Target, flagellar FliJ protein from an unclassified Sphingomonas: MTRHASSALIRIEELRLMQRVVAQVAAVEAAAHETYTLAALDRAISQRDGTLEQWHQQLSGSVFSPEISTGFAAAFQRSDERVVLAGDTATAATAERQACDQAWRQSDAHCRQAGSLLAESRRYEARARDEKAMETAADRISLSWRRR

Starting minibinder: MKKEEKEKLEEKLRELFMKVADLLFKVIRKLLKGDDDWEKPFKKAFPLFIEFMEALPKLEGSEEGEEILENLGELFKIVKKKYERFEKKKKKK

Computed backbone of the complex, before any changes:
Amino acid sequence: MTRHASSALIRIEELRLMQRVVAQVAAVEAAAHETYTLAALDRAISQRDGTLEQWHQQLSGSVFSPEISTGFAAAFQRSDERVVLAGDTATAATAERQACDQAWRQSDAHCRQAGSLLAESRRYEARARDEKAMETAADRISLSWRRR
Amino acid sequence: MKKEEKEKLEEKLRELFMKVADLLFKVIRKLLKGDDDWEKPFKKAFPLFIEFMEALPKLEGSEEGEEILENLGELFKIVKKKYERFEKKKKKK
């Protein structure tokens, strides 16, 4: 292989390393987003469960008010809808994090492949230089003999 | 209807309401958690609700009785909705 071939492989390795950094950043950001959405889901569940408890306590009190009870029913329904939405959001975030992790693993494999190709090219070039140096030395010895 | 009889029936309706409501909240909590044991409080609530429905017409034009029924309706609607979700989660993919 020639010096130009190793230079091209250096550029390829540099590209793969940049692609891996981009994939790594995306994976880290997706993981942080997933953590945020799971925490939001937990808060929504706690709020819904709290609304249900408040409604139950209102109905169990010594003074019953149907008008106040209707308000709690509506509040429970809204909080339950928020739990469903938060659950959907968390599910999507988990799927995105998994896709980013896969892309990162693929980019890492591409970096290893590029590094191996470059290492192989450099070994080939080193062997070719050593073989040429041995040939040059032999030629000089042969030429020296003939002039005598 | 005599005043005394009406007052006794209203108190009975309120007692039945509180018993049924308490049991329906237990059913709702169990369904939200995916607990299979939701049927026990539901079975206890049903005969009490029937007793309530039999007593309510005896109070002609009772606004409190009708308001209580509306609130029980809201609780049953929630139970029905969560039961349907609970059953869907139990079915295989």
């Amino acid at each position: 292989m020639t010096r130009h071939a190793s230079s091209a492989l250096i550029r390829i390795e540099e590209l793969r390393l940049m692609q891996r950094v981009v994939a790594q950043v995306a994976a880290v950001e997706a993981a942080a987003h997933e953590t945020y959405t799971l925490a939001a889901l937990d808060r929504a569940i706690s709020q819904r469960d709290g609304t249900l408890e408040q409604w139950h306590q209102q109905l169990s009190g010594s003074v019953f008010s149907p008008e106040i009870s209707t308000g709690f029913a509506a509040a429970f329904q809204r909080s339950d809808e928020r739990v469903v939405l938060a659950g959907d959001t968390a599910t999507a975030a988990t799927a995105e994090r998994q896709a980013c992790d896969q892309a990162w693993r693929q980019s890492d494999a591409h970096c290893r492949q590029a590094g191996s190709l470059l290492a192989e090219s450099r070994r080939y070039e080193a062997r070719a230089r050593d073989e040429k140096a041995m040939e040059t030395a032999a030629d000089r010895i042969s030429l020296s003999w003939r002039r005598r | 209807m005599k005043k005394e009889e009406k007052e006794k029936l209203e108190e009975k309706l309120r007692e039945l309401f509180m018993k049924v409501a308490d049991l329906l909240f237990k059913v709702i909590r169990k369904l939200l958690k995916g607990d299979d044991d939701w049927e026990k409080p539901f079975k206890k609530a049903f005969p009490l609700f029937i007793e309530f429905m039999e007593a309510l017409p005896k109070l002609e034009g009772s606004e409190e009785g009708e308001e209580i029924l509306e609130n029980l309706g809201e609780l049953f609607k929630i139970v029905k909705k969560k039961y349907e979700r609970f059953e869907k989660k139990k079915k295989k993919k």

All structures and binding outcomes here are computed predictions, not measurements.

## Candidate 1

What does p.Arg14Ile/p.Met18Tyr do in the binder's first helix?

Result: Predicted binding is weaker, and the complex cannot be modelled reliably. In the starting design, Arg14 has no stable target contact, while Met18 rests against target Leu59 and Ser60. A rigid tyrosine ring may fit there less well than flexible methionine, but either mutation could be responsible.

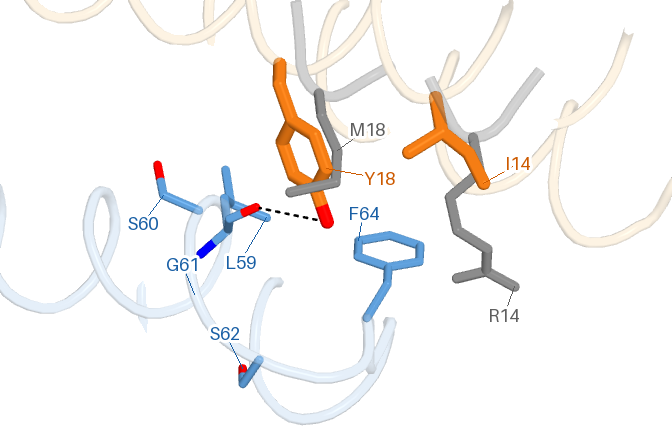
p.Arg14Ile/p.Met18Tyr near target Leu59, Ser60 and Phe64, with old side chains gray, new ones orange and target residues blue. The close-ups each come from a single predicted structure, whose polar contacts are dashed; the text counts only contacts that most of the models share.

## Candidate 2

How does p.Glu64Met, in the binder's third helix, fare?

Result: Predicted binding is essentially unchanged. Neither the charged glutamate nor the nonpolar methionine makes lasting contact with the target, and the starting design remains the baseline.

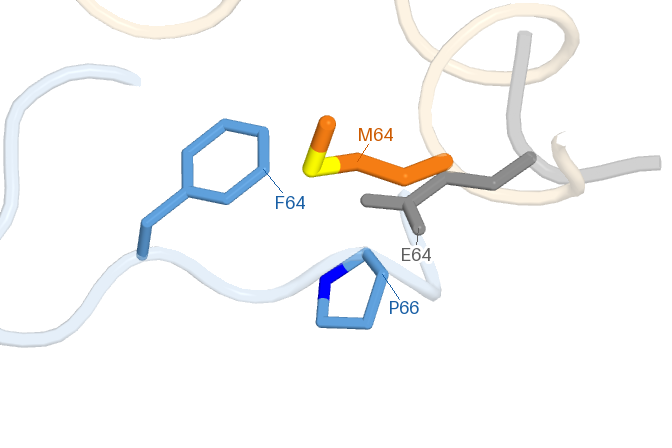
p.Glu64Met beside target Phe64 and Pro66.

## Candidate 3

What follows from shortening three binder side chains with p.Phe17Thr/p.Phe25Val/p.Glu74Asp?

Result: The combination is computed to be unfavorable, leaving the binder's placement uncertain. In the baseline, Phe17 lies against target Leu59 and Phe64, and Phe25 against target Leu52, Trp55, His56 and Leu59. Glu74 only grazes target Ala73. Losing both rings probably leaves this largely hydrophobic surface poorly covered.

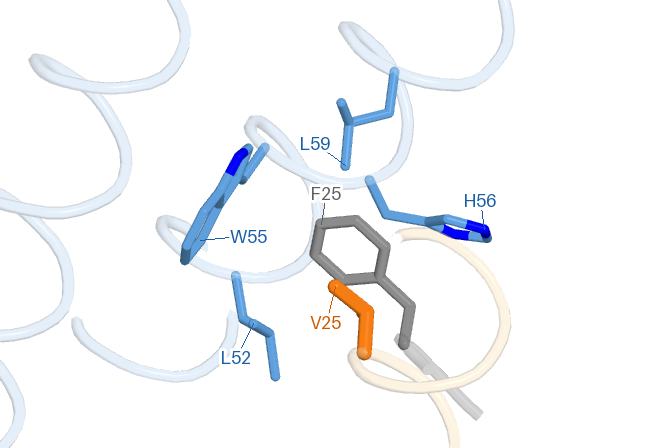
p.Phe25Val with target Leu52, Trp55, His56 and Leu59.

## Candidate 4

What is the effect of p.Met18Phe/p.Leu75Ala?

Result: Predicted binding is reduced, with no dependable model of the complex. Binder Leu75, in the third helix, normally meets target Trp55, which alanine may be too short to reach. An aromatic ring at binder position 18 could also crowd target Leu59 and Ser60. The two effects cannot be separated.

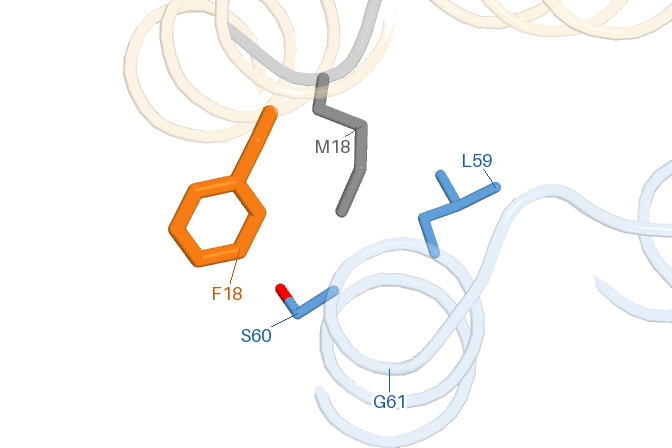
p.Met18Phe next to target Leu59, Ser60 and Gly61.

## Candidate 5

How does p.Arg29Lys/p.Lys82His compare with the baseline?

Result: Predicted binding is stronger, and this becomes the baseline. In the binder's first helix, Lys29 keeps arginine's salt bridge to target Glu53 and hydrogen bond to His56, while its packing shifts from His56 to Leu52.

In the third helix, His82 gives up lysine's salt bridge to target Asp80 and only brushes that residue and Phe76. Binder Lys81 and Arg85 now pair with Asp80 instead, although Arg85 also approaches the like-charged target Arg48. The new pairing may explain the gain, but neither mutation can be credited alone.

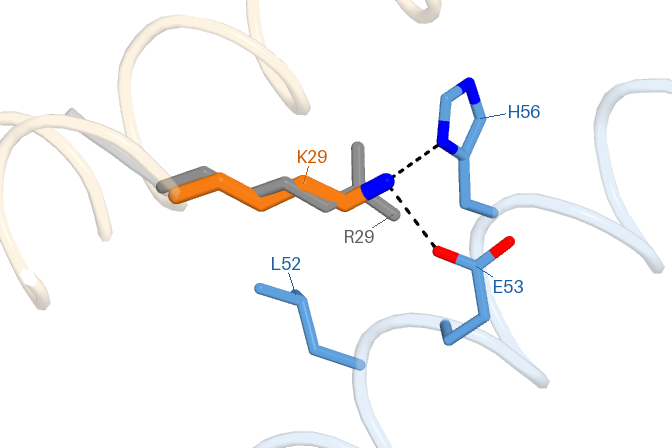
p.Arg29Lys among target Leu52, Glu53 and His56.

## Candidate 6

What happens with p.Phe17Pro/p.Ile28Gln/p.Asn71Phe?

Result: Predicted binding is much weaker, and no reliable arrangement emerges. Proline removes the binder's ring from target Leu59 and Phe64 and may distort the first helix. Polar glutamine replaces an isoleucine that touched target Leu52. Phenylalanine cannot supply Asn71's hydrogen bond to target Ser69. Any of these could contribute.

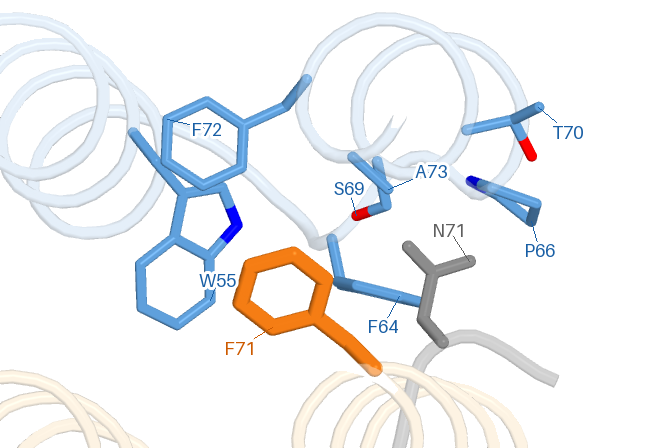
p.Asn71Phe near target Trp55, Phe64 and Ser69.

## Candidate 7

Does p.Pro47Lys, in the binder's second helix, make a difference?

Result: Predicted binding is reduced. Neither residue holds a contact with the target, so the interface does not explain the loss. An effect on the binder's own shape is possible.

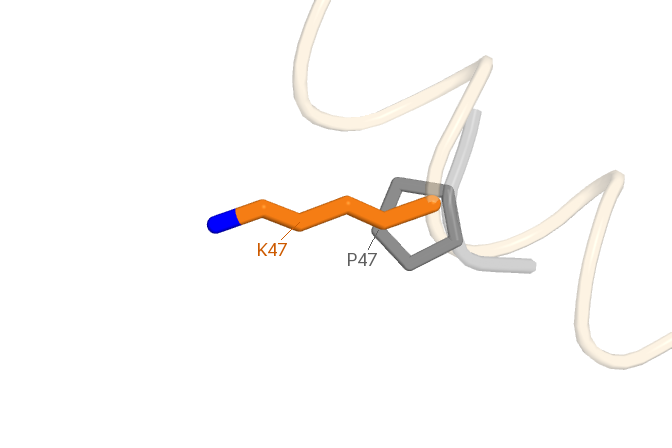
p.Pro47Lys, with no target residue close enough to draw.

## Candidate 8

What does p.Asn71Met do in the binder's third helix?

Result: This single mutation is computed to be favorable and joins the baseline. Asparagine touched target Phe64 and hydrogen-bonded to Ser69. Methionine loses that bond but lies against both residues and also reaches target Trp55. Meanwhile, binder Lys29 loses contact with target Leu52. A flexible nonpolar chain between the target's aromatic rings appears to be worth more than the hydrogen bond.

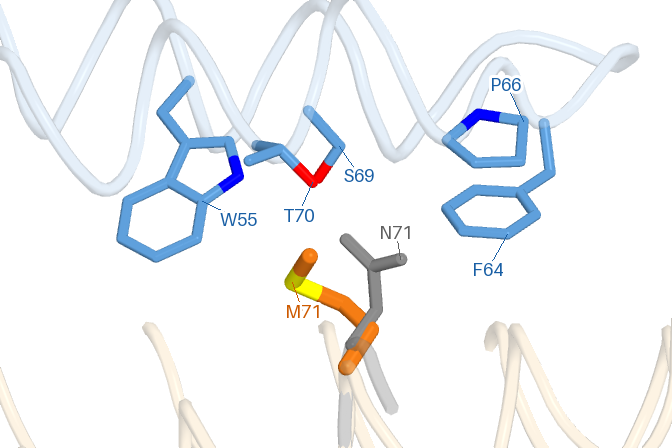
p.Asn71Met with target Trp55, Phe64 and Ser69.

## Candidate 9

How do the neighboring mutations p.Phe17Met/p.Met18Asn fare?

Result: Predicted binding stays about level, so neither is kept. Binder Met17 preserves the contacts with target Leu59 and Phe64, suggesting that an aromatic ring is not essential. Asn18 loses methionine's contact with target Ser60 and just skims Leu59. Elsewhere, binder Glu67 gains contact with target Phe64, while Phe25 parts from target Leu59 and Met71 from target Ser69.

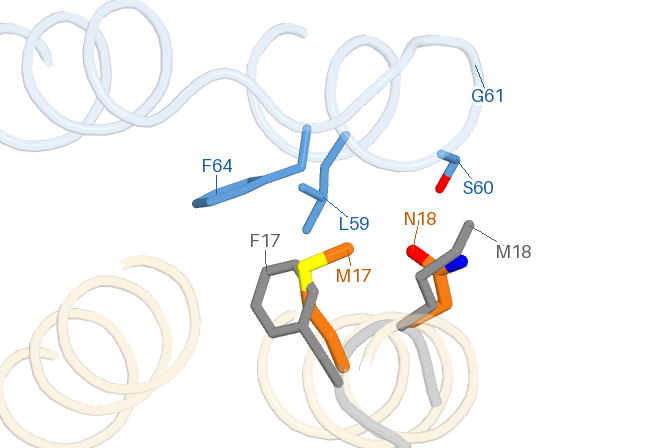
p.Phe17Met/p.Met18Asn beside target Leu59, Ser60 and Phe64.

## Candidate 10

What comes of adding a charge to the binder's third helix with p.Ile68Lys?

Result: There is no clear change in predicted binding, and the baseline stands. Lysine sits against target Phe64 as isoleucine did, probably because its hydrocarbon stem can provide similar packing.

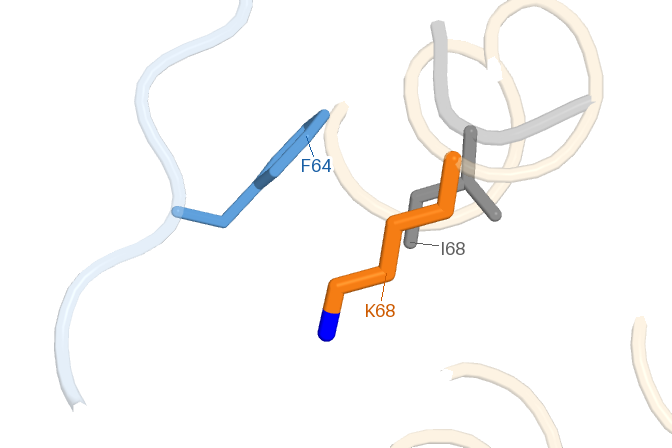
p.Ile68Lys beside target Phe64.

## Candidate 11

Does p.Val20Thr/p.Val27Ala, in the binder's first helix, matter?

Result: Predicted binding is about the same, and the pair is not adopted. Neither position engages the target consistently before or after, which may be why a more polar and a smaller side chain are tolerated.

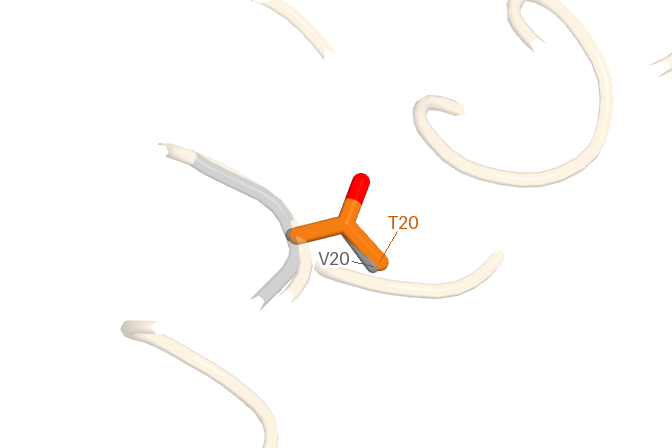
p.Val20Thr, with no target residue near enough to show.

## Candidate 12

How does the binder respond to p.Ile28Val/p.Lys29His/p.Glu67Leu?

Result: Predicted binding is sharply reduced, and the binder has no trustworthy placement. Valine shortens the side chain that met target Leu52, and leucine replaces the glutamate against target Pro66. Histidine, shorter than lysine and mostly uncharged, is unlikely to keep the salt bridge to target Glu53. The individual costs are unknown.

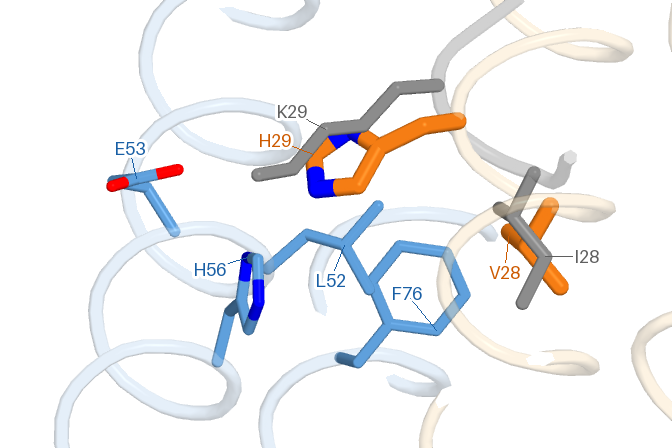
p.Ile28Val/p.Lys29His near target Leu52, Glu53, His56 and Phe76.

## Candidate 13

What does p.Glu64Met/p.Ile68Lys/p.Leu69Lys do in the binder's third helix?

Result: Predicted binding is improved, and all three mutations enter the baseline. Binder Met64 settles against target Phe64 and Pro66, where glutamate had no stable contact. Binder Lys68 keeps isoleucine's contact with target Phe64, and binder position 69 remains off the interface.

The added nonpolar packing is a plausible cause. However, p.Glu64Met and p.Ile68Lys were each neutral alone, the former in the starting design, and p.Leu69Lys has no separate test. The gain may depend on the combination.

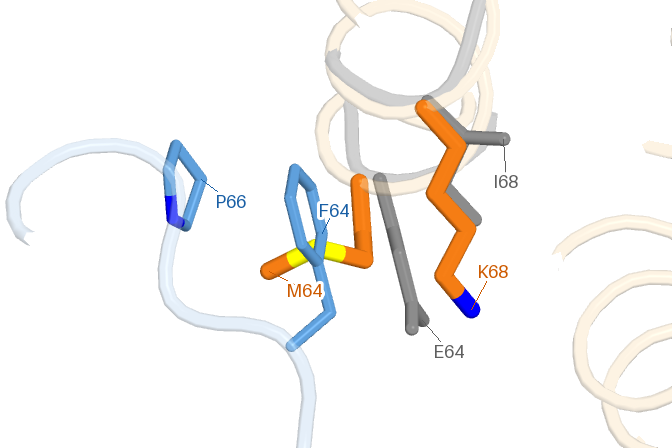
p.Glu64Met/p.Ile68Lys around target Phe64 and Pro66.

## Candidate 14

What does p.Val20Thr do by itself?

Result: Predicted binding is effectively unchanged, so valine stays. Threonine is similar in size and shape, and neither residue at this binder position maintains contact with the target.

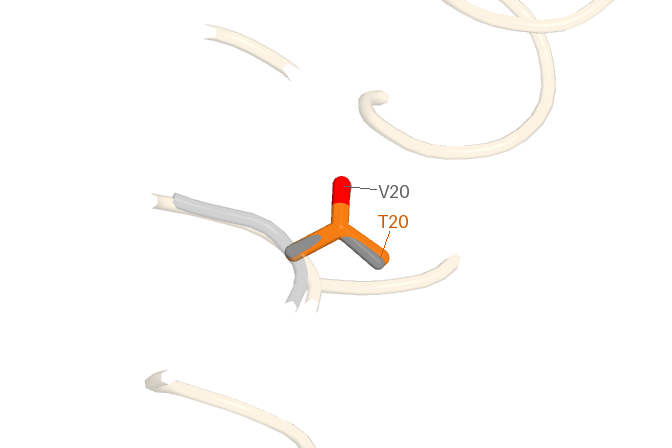
p.Val20Thr, with no target residue within drawing range.

## Candidate 15

How does p.Met18Asn/p.Leu32Phe, in the binder's first helix, compare?

Result: The pair is computed to be strongly unfavorable. Binder Phe32 keeps leucine's contacts with target Arg48 and Phe76 and adds Leu52, while Asn18 loses target Ser60 and scarcely reaches Leu59. Binder Lys29 shifts its packing from target His56 to Leu52, and Met71 gains target Leu59, but binder Met64 comes away from target Phe64 and Pro66.

Because Asn18 was tolerated in candidate 9, the bulky Phe32 may be displacing the binder. That earlier test had a different partner mutation and baseline, so the cause remains uncertain.

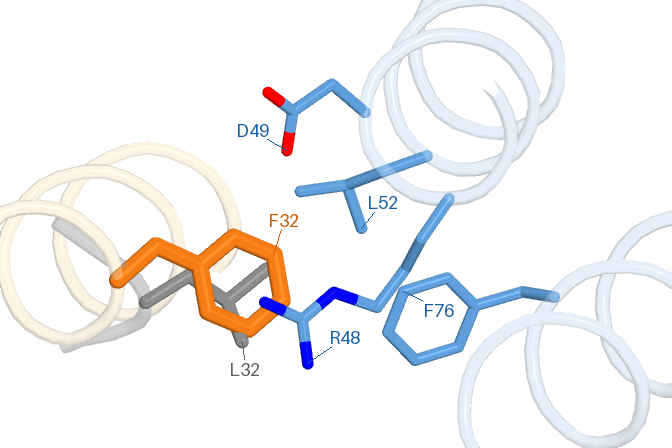
p.Leu32Phe among target Arg48, Asp49, Leu52 and Phe76.

## Candidate 16

What is the outcome of p.Phe17Ser/p.Phe25Ser/p.Arg85Phe?

Result: Predicted binding is far weaker, without a credible model of the complex. Small polar serines probably cannot replace the binder's rings against target Leu52, Trp55, His56, Leu59 and Phe64, echoing candidate 3. Replacing binder Arg85 removes a like charge near target Arg48 but also sacrifices a salt bridge to Asp80.

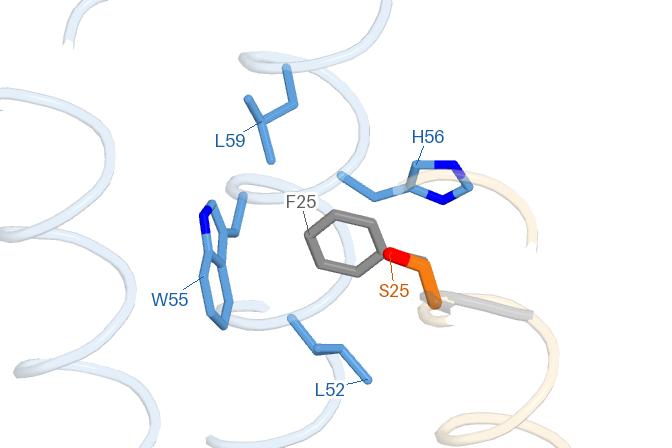
p.Phe25Ser, laid onto the earlier design's pose, with target Leu52, Trp55, His56 and Leu59.

## Candidate 17

What does p.Lys29Glu/p.Phe46Glu/p.Lys68Met do?

Result: Predicted binding is greatly reduced, and the binder's position is unresolved. Glutamate at binder position 29 would put a negative charge by target Glu53, turning attraction into likely repulsion. Phe46, in the second helix, has no regular target contact but may support the binder's fold. Met68 replaces the lysine against target Phe64. No single cause is isolated.

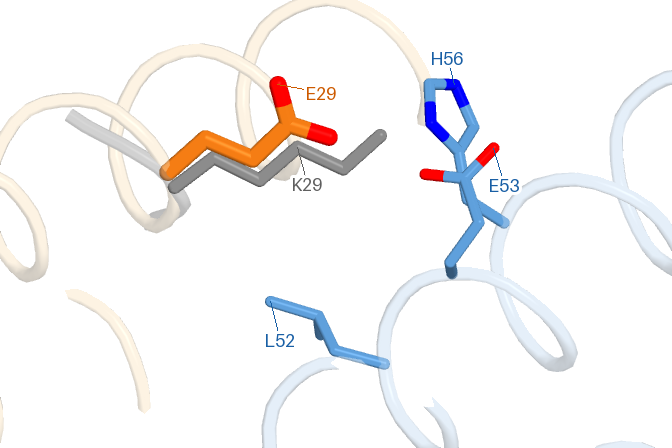
p.Lys29Glu, laid onto the earlier design's pose, with target Leu52, Glu53 and His56.

## What the target wants

Candidate 13 is the best design overall, with a confidently modelled interface and much stronger predicted binding than the start. It carries p.Arg29Lys/p.Glu64Met/p.Ile68Lys/p.Leu69Lys/p.Asn71Met/p.Lys82His.

Final sequence: MKKEEKEKLEEKLRELFMKVADLLFKVIKKLLKGDDDWEKPFKKAFPLFIEFMEALPKLEGSEMGEEKKEMLGELFKIVKKHYERFEKKKKKK

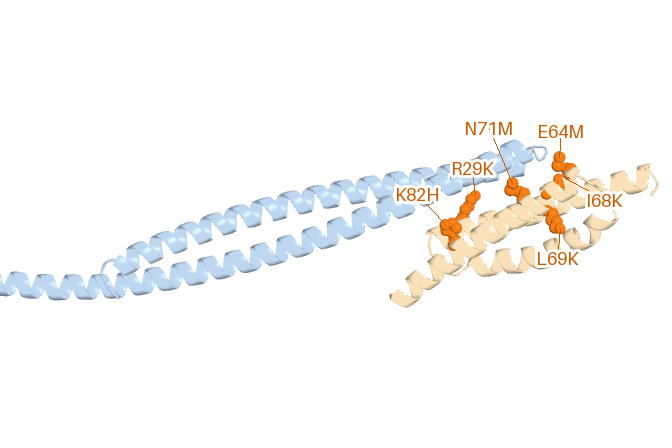
The whole final complex, with the target pale blue, the binder pale orange and side chains that differ from the start as orange spheres.

The predictions favor nonpolar coverage of target Leu52, Trp55, Leu59, Phe64 and Phe76. The binder's first helix supplies this through Phe25, Ile28, Leu32 and phenylalanine or methionine at 17. Its third helix adds Leu75, Ile78 and Met71, the only gain traced to one mutation. Met64 and either isoleucine or lysine at 68 complete the packing around target Phe64.

Among polar contacts, the favored designs place lysine or arginine at binder position 29 for target Glu53, with both that residue and binder Asp22 hydrogen-bonding to target His56. Binder Lys81 and Arg85 complement target Asp80.

The predictions argue against small or polar residues at binder positions 17 and 25, aromatic rings at 18 and 32, trimming 28 or 75, and losing the positive charge at 29. These cautions are tentative because they come from combined mutations. Binder Pro47 is also worth keeping, even though it lies away from the interface.